# Fitting a nanobody to a YchJ family protein

A surface that mixes greasy side chains, charges and exposed backbone is awkward to bind, because a partner has to cover the nonpolar parts without stranding polar groups away from water. The site on this target, a YchJ family protein from Alkalimarinus, posed that problem across a stretch of helices and loops. Every structure here was computed, and every verdict on binding came from a predicted rating of the interface, with nothing measured.

Target sequence: MTNNLKCPCGGDYAEQSLSYSECCEPFISGSAKPEHCEQLMRSRYTAYSLAKVDYLMATWHPSKQADLNRQELVQSAESTEWLRLEVVKSHQQGNNGVIEFNAWFKDSDGQGQKSEMKCLHETSRFEKVGEQWYYVDGDVESPGLSSSGLSKVGRNDPCPCGSGKKYKKCCG

Starting nanobody: EVQLVESGGGVVQPGGSLRLSCVASRISVSRKVMAWYRQTPGNQRDWLATIYRGGFLEYADSVKGRFTVSRDNAKNTVYLQMNSLRPEDTALYYCRDELYDYWGQGTLVTVSS

The predicted pose of the binder on its target:
């Protein structure tokens, strides 16, 4: 019996708000393959959210896998609470893809202490090898208020994380 | 040291119900990936159910619709509600912190007429 909870990634490539089972679960379980690099990117975001570390490792480009450390990924996934994903640009040409996104998160100190909401901005690169899309690498900007010129979110606007709070009381 | 302590096992007739508890210490279950397994003599431990962050759940086909995993963060406890029990469900039941391979000592469930 699968949950009908909304997918952590917020939807699929076709921009519908879908449940986990309708969106990322087929890719993460292996019953389907991503056909577009955005589907892969969204499934990896969902895997981080659920701490499905083996999926993250398996979908990293083979040329990068020698540098992966499973325990570091476990620690990172557990210490980070992902709240919302916003895809800014999605581009795929041939066997190459680039996804620019914002992801909002809170760090956990492992004891339930308060943490401020932060924003990760990344431009991620993807490559299709054979019939499989892989994450290659990405350019990451420092999280925080530096996104103010890009997002143009006002202090009293609803927070883009979907919390229902005003931006100044959530991500601001 | 992390400890997981299962309880709630016992003897029950076929068709009956039990609720197992797994109380954790020295870790918080609220953001952990927690799972239930069971083991019969001479066999490997079988995965039954996993609870992920955000309330996402997974179940083995053998228990779907009969077992429900849940957690209570205030009590630092993970539960396995077992309904419509069958003699084949007789086993030692274990709680696990899935990503760190921490196991409890188990609680015995016997389904017998």
């Amino acid at each position: 019996m699968t949950n009908n909870l909304k997918c952590p990634c917020g939807g699929d490539y076709a921009e519908q708000s879908l449940s986990y089972s309708e969106c990322c679960e087929p890719f993460i379980s292996g019953s389907a393959k991503p056909e577009h690099c955005e589907q892969l990117m969204r499934s990896r975001y969902t895997a981080y959210s659920l701490a499905k570390v083996d999926y993250l490792m398996a979908t990293w480009h083979p040329s990068k896998q020698a540098d992966l450390n499973r325990q570091e990924l476990v620690q990172s996934a557990e210490s980070t609470e992902w709240l919302r994903l916003e895809v800014v640009k999605s581009h795929q040409q041939g066997n190459n893809g680039v996804i620019e996104f914002n992801a909002w998160f809170k760090d956990s100190d492992g004891q339930g202490q308060k943490s401020e909401m932060k924003c990760l901005h990344e431009t991620s690169r993807f490559e299709k090898v054979g019939e499989q899309w892989y994450y290659v690498d990405g350019d990451v900007e420092s999280p925080g208020l530096s996104s103010s010129g890009l997002s143009k979110v006002g202090r009293n606007d609803p927070c883009p994380c979907g919390s229902g709070k005003k931006y100044k009381k959530c991500c601001g | 040291e992390v400890q997981l302590v299962e309880s709630g096992g016992g003897v029950v007739q076929p068709g009956g119900s039990l609720r197992l508890s797994c109380v954790a210490s020295r870790i918080s279950v609220s953001r952990k990936v927690m799972a239930w397994y069971r083991q019969t003599p001479g066999n490997q431990r079988d995965w039954l159910a996993t609870i992920y962050r955000g309330g996402f759940l997974e179940y083995a086909d053998s228990v779907k619709g009969r077992f429900t995993v849940s957690r209570d963060n205030a009590k630092n406890t993970v539960y396995l509600q077992m309904n419509s029990l069958r003699p084949e469900d007789t086993a030692l039941y274990y709680c696990r912190d899935e990503l760190y391979d921490y196991w409890g000592q188990g609680t015995l469930v016997t389904v017998s007429s």

Numbering runs sequentially along each chain, without an antibody scheme. All edits were to the nanobody. Each variant was built on the incumbent, the best design up to that point, and its edits were dropped unless it took over.

## Leucine in place of Phe56

Phe56, in CDR2, rested against the target's Leu5, Pro8, Tyr20 and Leu50. Leucine here was expected to reduce affinity sharply, and the model could not place the variant reliably. Leucine is also hydrophobic, so the patch probably needed the reach and flat face of a ring.

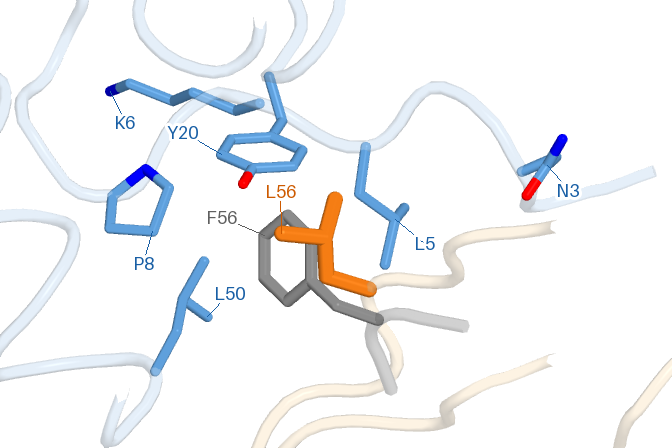
Leucine in place of Phe56 near the target's Leu5, Pro8, Tyr20 and Leu50, with the old side chain gray, the new one orange and target residues blue. Dashes in these pictures mark polar contacts in a single prediction; the description keeps to bonds found in a majority of the models.

## Asparagine in place of Lys32

Lys32, in CDR1, formed a salt bridge with the target's Glu78. With asparagine, the nanobody was a far poorer predicted binder, and its position on the target became uncertain. A short, neutral amide cannot supply an ion pair, which likely explained the loss.

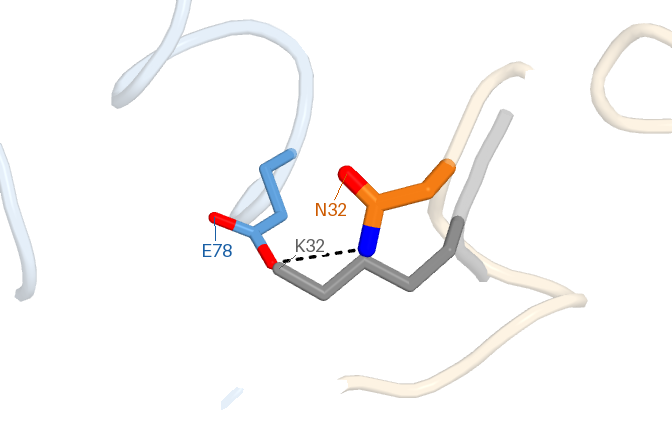
Asparagine in place of Lys32, with the target's Glu78.

## Leucine in place of Val33, proline in place of Phe56

Val33, in CDR1, grazed the target's Leu50 and Ala51, while Phe56 covered the patch around Pro8. Together these edits brought a large predicted loss, with no dependable docking. Proline removes the aromatic ring and constrains the backbone, a plausible cause, though leucine may have contributed.

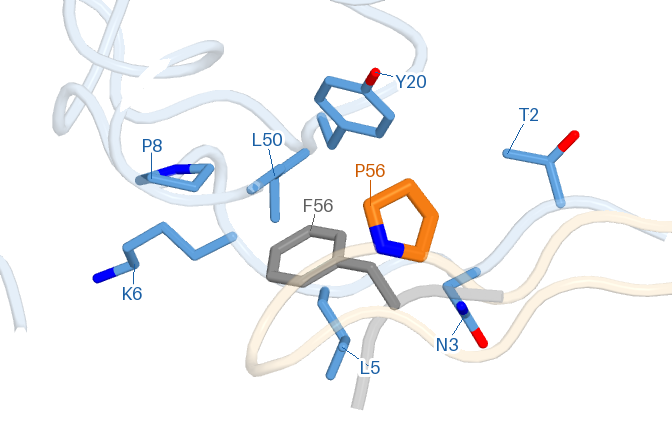
Proline in place of Phe56, overlaid on the earlier pose, with the target's Leu5, Pro8, Tyr20 and Leu50.

## Histidine in place of Glu58

Glu58, in CDR2, paired with the target's Lys52 but also lay near its like-charged Glu25. Histidine made the design much less likely to bind, by the model, and no clear arrangement emerged. The salt bridge was apparently worth more than relief from the repulsion.

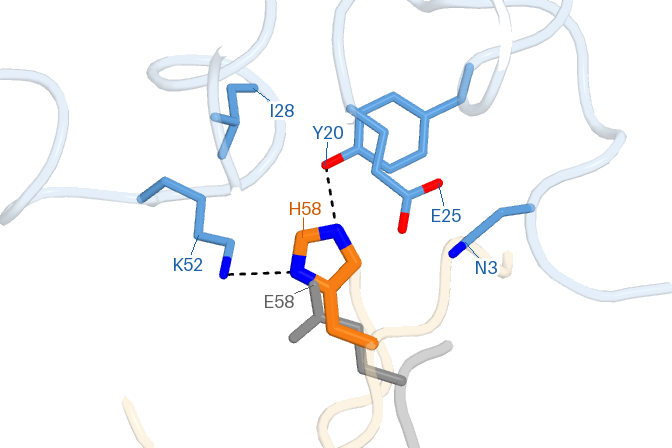
Histidine in place of Glu58, with the target's Tyr20, Glu25 and Lys52.

## Threonine in place of Gly55, tyrosine in place of Leu57

Both CDR2 residues made only glancing contact, Gly55 with the target's Asn3 and Leu5, and Leu57 with Asn3. The pair of edits was predicted to destabilize the complex severely, leaving its geometry unresolved. Such light contacts did not explain this, although the loop may have needed glycine's backbone freedom.

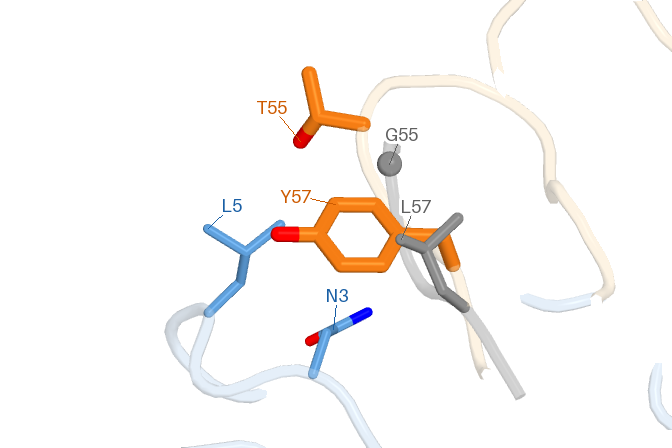
Threonine in place of Gly55 and tyrosine in place of Leu57, with the target's Asn3 and Leu5.

## Leucine in place of Arg53

Arg53, in CDR2, hydrogen-bonded to the target's backbone at Ser49 and Ala77. Leucine was expected to enhance affinity greatly, and this variant became the incumbent.

Leu53 settled against the target's Leu50 and Ala51, while the nanobody's Arg31 gained hydrogen bonds to the target's backbone at Ala77 and Glu78. The edit probably helped twice, matching a nonpolar spot with a nonpolar side chain and leaving room for another arginine to serve the backbone nearby.

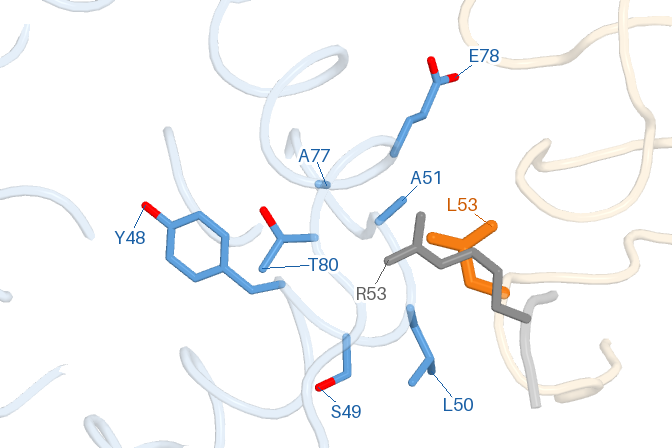
Leucine in place of Arg53, with the target's Ser49, Leu50, Ala51, Ala77 and Glu78.

## Histidine in place of Tyr52, lysine in place of Leu53

In CDR2, Tyr52 lay against the target's Leu50 and Lys52, and Leu53 against its Leu50 and Ala51. The result was a steep predicted loss, without a trustworthy complex. Returning a charge to position 53 may have hurt, but that effect could not be separated from the histidine's.

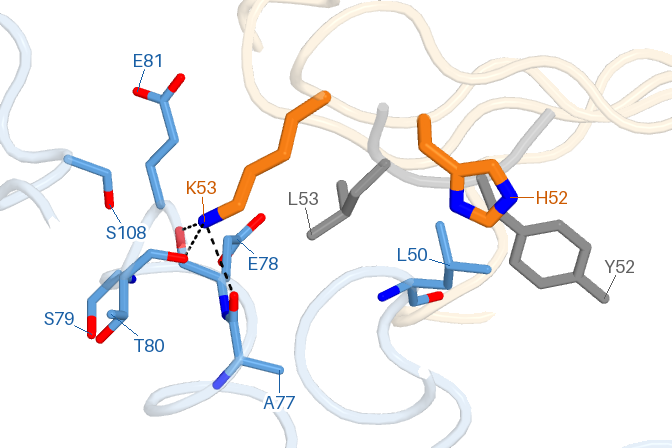
Histidine in place of Tyr52 and lysine in place of Leu53, with the target's Leu50, Ala77 and Glu78.

## Isoleucine in place of Arg31

Arg31, in CDR1, bonded to the target's backbone at Ala77, Glu78 and Thr80 and leaned on its Glu81. Isoleucine gave a much poorer predicted binder that the model could not position with certainty. Arginine can donate hydrogen bonds to several carbonyls at once, and a hydrocarbon presumably left them unserved.

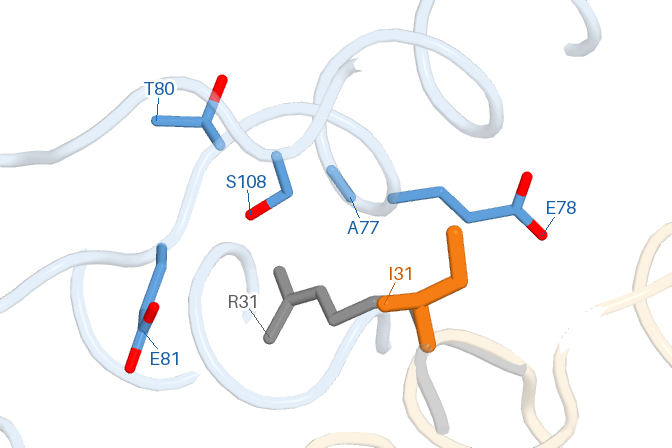
Isoleucine in place of Arg31, overlaid on the earlier pose, with the target's Ala77, Glu78, Thr80 and Glu81.

## Phenylalanine in place of Tyr52

This edit removed only the hydroxyl from the ring touching the target's Leu50 and Lys52. It was expected to reduce affinity heavily, and no firm binding mode was found. The incumbent's contacts did not explain why. Tyr52 had hydrogen-bonded to the target's Lys52 in the starting design, however, so the hydroxyl may still have mattered.

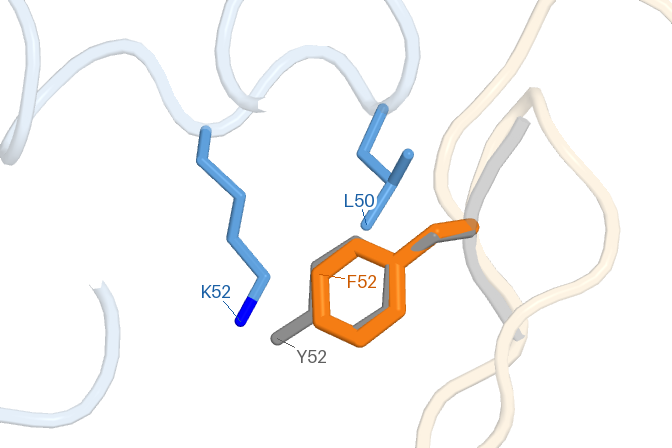
Phenylalanine in place of Tyr52, overlaid on the earlier pose, with the target's Leu50 and Lys52.

## Phenylalanine in place of Val33

Val33 only brushed the target's Leu50 and Ala51. By the model, phenylalanine left the nanobody far less likely to bind, with no settled orientation. The earlier leucine variant had also enlarged this residue, so space may have been tight despite the light contact.

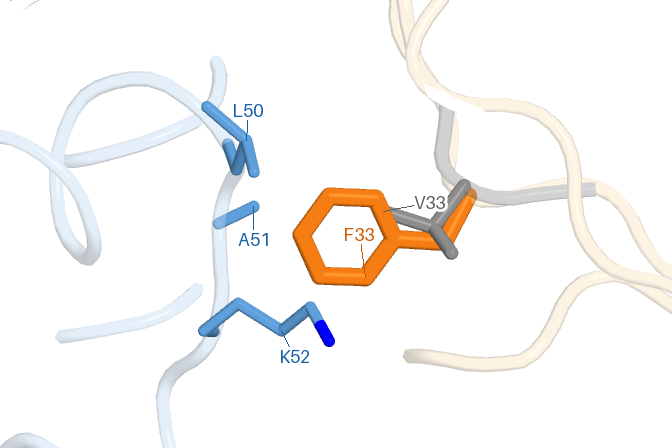
Phenylalanine in place of Val33, overlaid on the earlier pose, with the target's Leu50, Ala51 and Lys52.

## Histidine in place of Tyr52, valine in place of Leu53

Tyr52 and Leu53 shared the target's Leu50, reaching also to its Lys52 and Ala51 respectively. Shrinking both was predicted to destabilize the complex markedly.

His52 touched the target's Leu50 and bonded to its backbone but no longer lay against Lys52, and the valine merely skimmed the target's Ser49, Ala51, Ala77 and Glu78. The nanobody's Glu58 gained contact with the target's Tyr20. However, its Arg31 lost the bond to the target's Ala77, and its Lys32 stopped pressing against Glu78. The smaller pair seemed to loosen the fit as far away as CDR1.

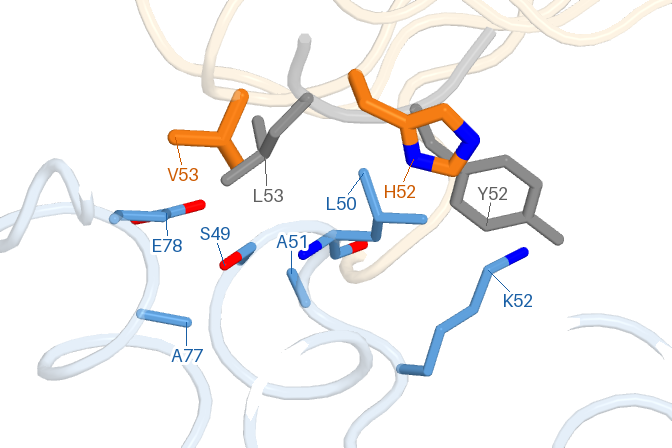
Histidine in place of Tyr52 and valine in place of Leu53, with the target's Leu50, Ala51, Lys52 and Glu78.

## Leucine in place of Tyr52, tryptophan in place of Tyr100

Tyr52 met the target's Leu50 and Lys52, while Tyr100, in CDR3, lay along its Val74 and Glu78 and hydrogen-bonded to the latter. A large predicted loss followed, and the docking was unreliable. Each edit removed a hydroxyl and changed the shape, so either could have been responsible.

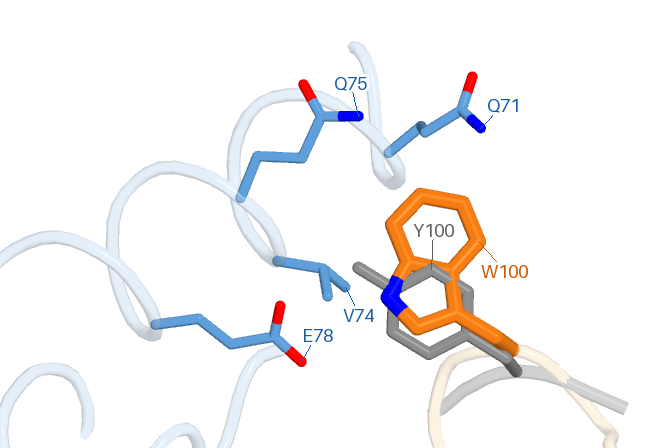
Tryptophan in place of Tyr100, overlaid on the earlier pose, with the target's Val74 and Glu78.

## Tyrosine in place of Arg31, threonine in place of Tyr100

Both original residues hydrogen-bonded to the target's Glu78, with Arg31 also reaching its Ala77, Thr80 and Glu81, and Tyr100 its Val74. This variant was a far poorer predicted binder and had no convincing placement. Losing the arginine may have sufficed, and threonine was probably too short to stand in for tyrosine.

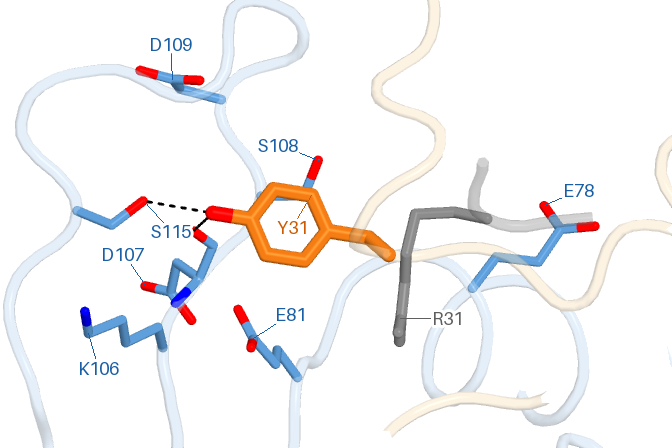
Tyrosine in place of Arg31, with the target's Glu78, Glu81 and Ser108.

## Aspartate in place of Tyr52

Tyr52 spanned the target's nonpolar Leu50 and positive Lys52. Aspartate was expected to reduce affinity drastically, and the model reached no secure structure for the pair. Any attraction to the lysine apparently could not replace tyrosine's combination of ring and hydroxyl.

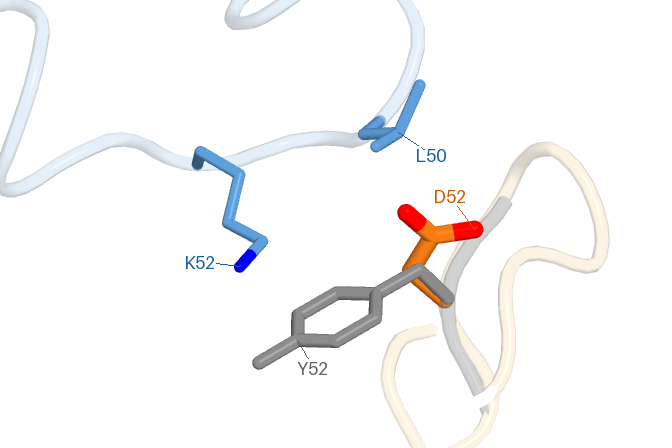
Aspartate in place of Tyr52, overlaid on the earlier pose, with the target's Leu50 and Lys52.

## Tyrosine in place of Phe56, tryptophan in place of Tyr59

Phe56 covered the target's Leu5, Pro8, Tyr20 and Leu50, whereas Tyr59, also in CDR2, had no consistent partner on the target. The variant was a better predicted binder, and both edits passed into the new incumbent.

Tyr56 kept the ring's contacts and added a hydrogen bond to the target's backbone at Lys6. Trp59 made no lasting contact at this stage. The added bond was an appealing explanation, but neither edit was tested alone.

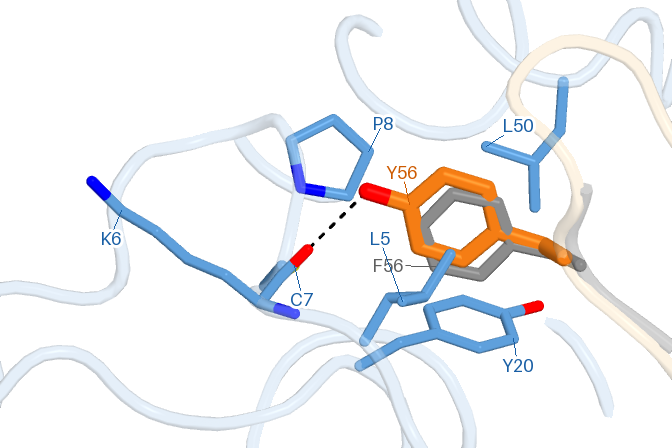
Tyrosine in place of Phe56, with the target's Leu5, Lys6, Pro8, Tyr20 and Leu50.

## Glycine in place of Tyr52, tryptophan in place of Leu99

Tyr52 now both touched the target's Leu50 and Lys52 and hydrogen-bonded to that lysine, while Leu99, in CDR3, contacted the target's Val74. These edits were predicted to destabilize the complex greatly, and its arrangement was left in doubt. Deleting the tyrosine side chain could have accounted for that, so little was learned about the tryptophan.

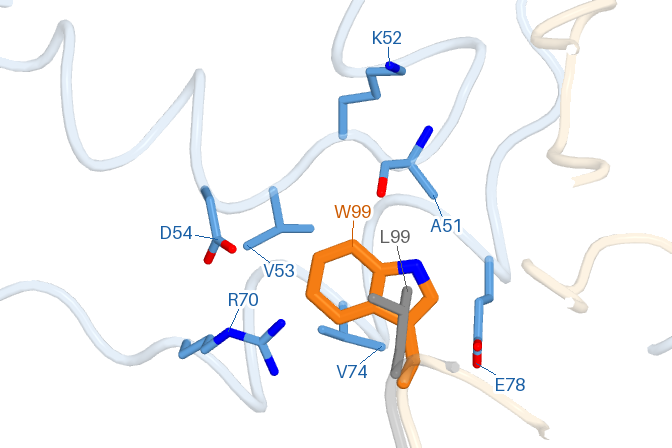
Tryptophan in place of Leu99, overlaid on the earlier pose, with the target's Val53, Arg70 and Val74.

## Tyrosine in place of Leu99

Leu99 had the target's Val74 as its sole partner. Tyrosine produced a predicted gain and was carried forward in the new incumbent.

Tyr99 nestled among the target's Ala51, Val53, Arg70 and Val74. Its hydroxyl bonded to the target's backbone at Ala51 and Val53, and its own backbone bonded to the target's Gln71. The nanobody's Leu53 gained a main-chain hydrogen bond with the target's Leu50, Glu58 was no longer close to the target's Glu25, and Tyr52 lost its bond to the target's Lys52. The longer, polar-tipped ring likely filled space that leucine had left empty.

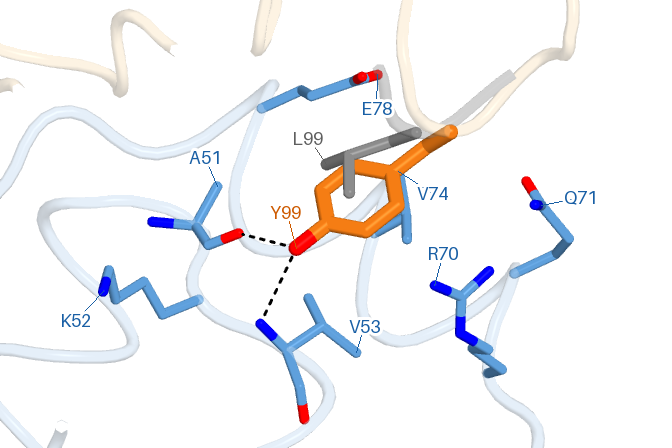
Tyrosine in place of Leu99, with the target's Ala51, Val53, Arg70, Gln71 and Val74.

## Aspartate in place of Tyr52, tyrosine in place of Gly55

Tyr52 still rested against the target's Leu50 and Lys52, and Gly55 just reached its Leu5. The combination was much less likely to bind, by the model, and yielded no credible docking. Aspartate alone had already caused a large predicted loss, so the new tyrosine's effect remained unknown.

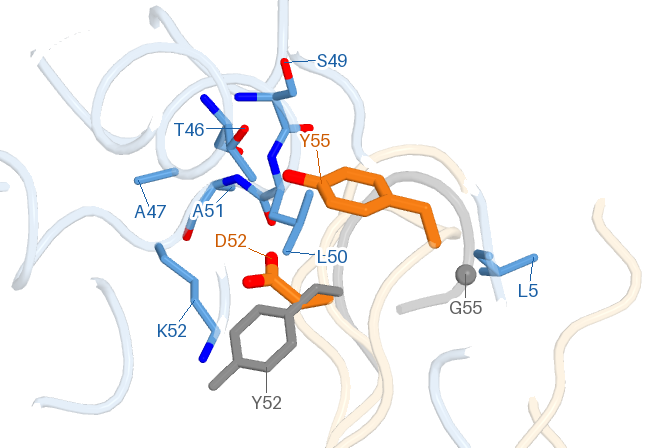
Aspartate in place of Tyr52 and tyrosine in place of Gly55, overlaid on the earlier pose, with the target's Leu5, Leu50 and Lys52.

## The final design and what this target wants

The best design carried Leu53, Tyr56, Trp59 and Tyr99. It was a far better predicted binder than the start, with a confidently modelled interface. In that model, Trp59 and framework residue Thr68 touched the target's Met1, and the backbone of Leu57 bonded to the target's Asn3.

Final nanobody: EVQLVESGGGVVQPGGSLRLSCVASRISVSRKVMAWYRQTPGNQRDWLATIYLGGYLEWADSVKGRFTVSRDNAKNTVYLQMNSLRPEDTALYYCRDEYYDYWGQGTLVTVSS

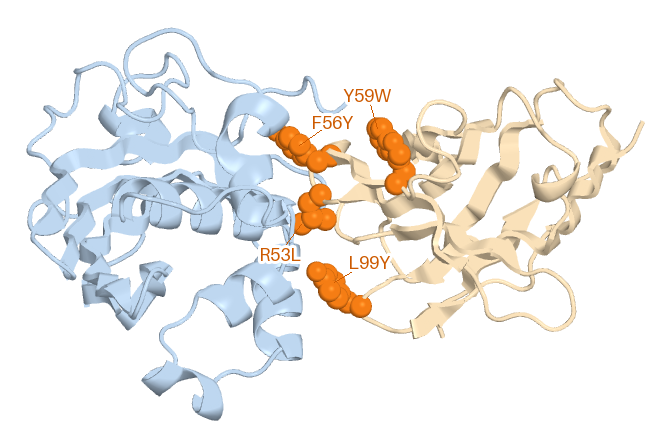
The final complex, with the target pale blue, the nanobody pale orange and the side chains that differ from the start as orange spheres.

The predictions favored covering the target's Leu50 with three CDR2 side chains: tyrosine at 52, nonpolar leucine at 53 and an aromatic ring at 56. At both 56 and 99, the preferred design used tyrosine, whose ring covered nonpolar surface while its hydroxyl reached target backbone.

Around that core, they favored arginine at 31 for the target's backbone at Ala77, Glu78 and Thr80, lysine at 32 for its Glu78, and glutamate at 58 for its Lys52. Tyr100 also served the target's Glu78 and Val74, though it was only ever changed alongside another residue.

The predictions argued against arginine at 53, nonaromatic residues at 56, extra bulk at 33 and removing the charges at 31, 32 or 58. Gly55 seemed safest left alone, on evidence from paired edits only. Every variant that replaced Tyr52, even with phenylalanine, was a large predicted loss.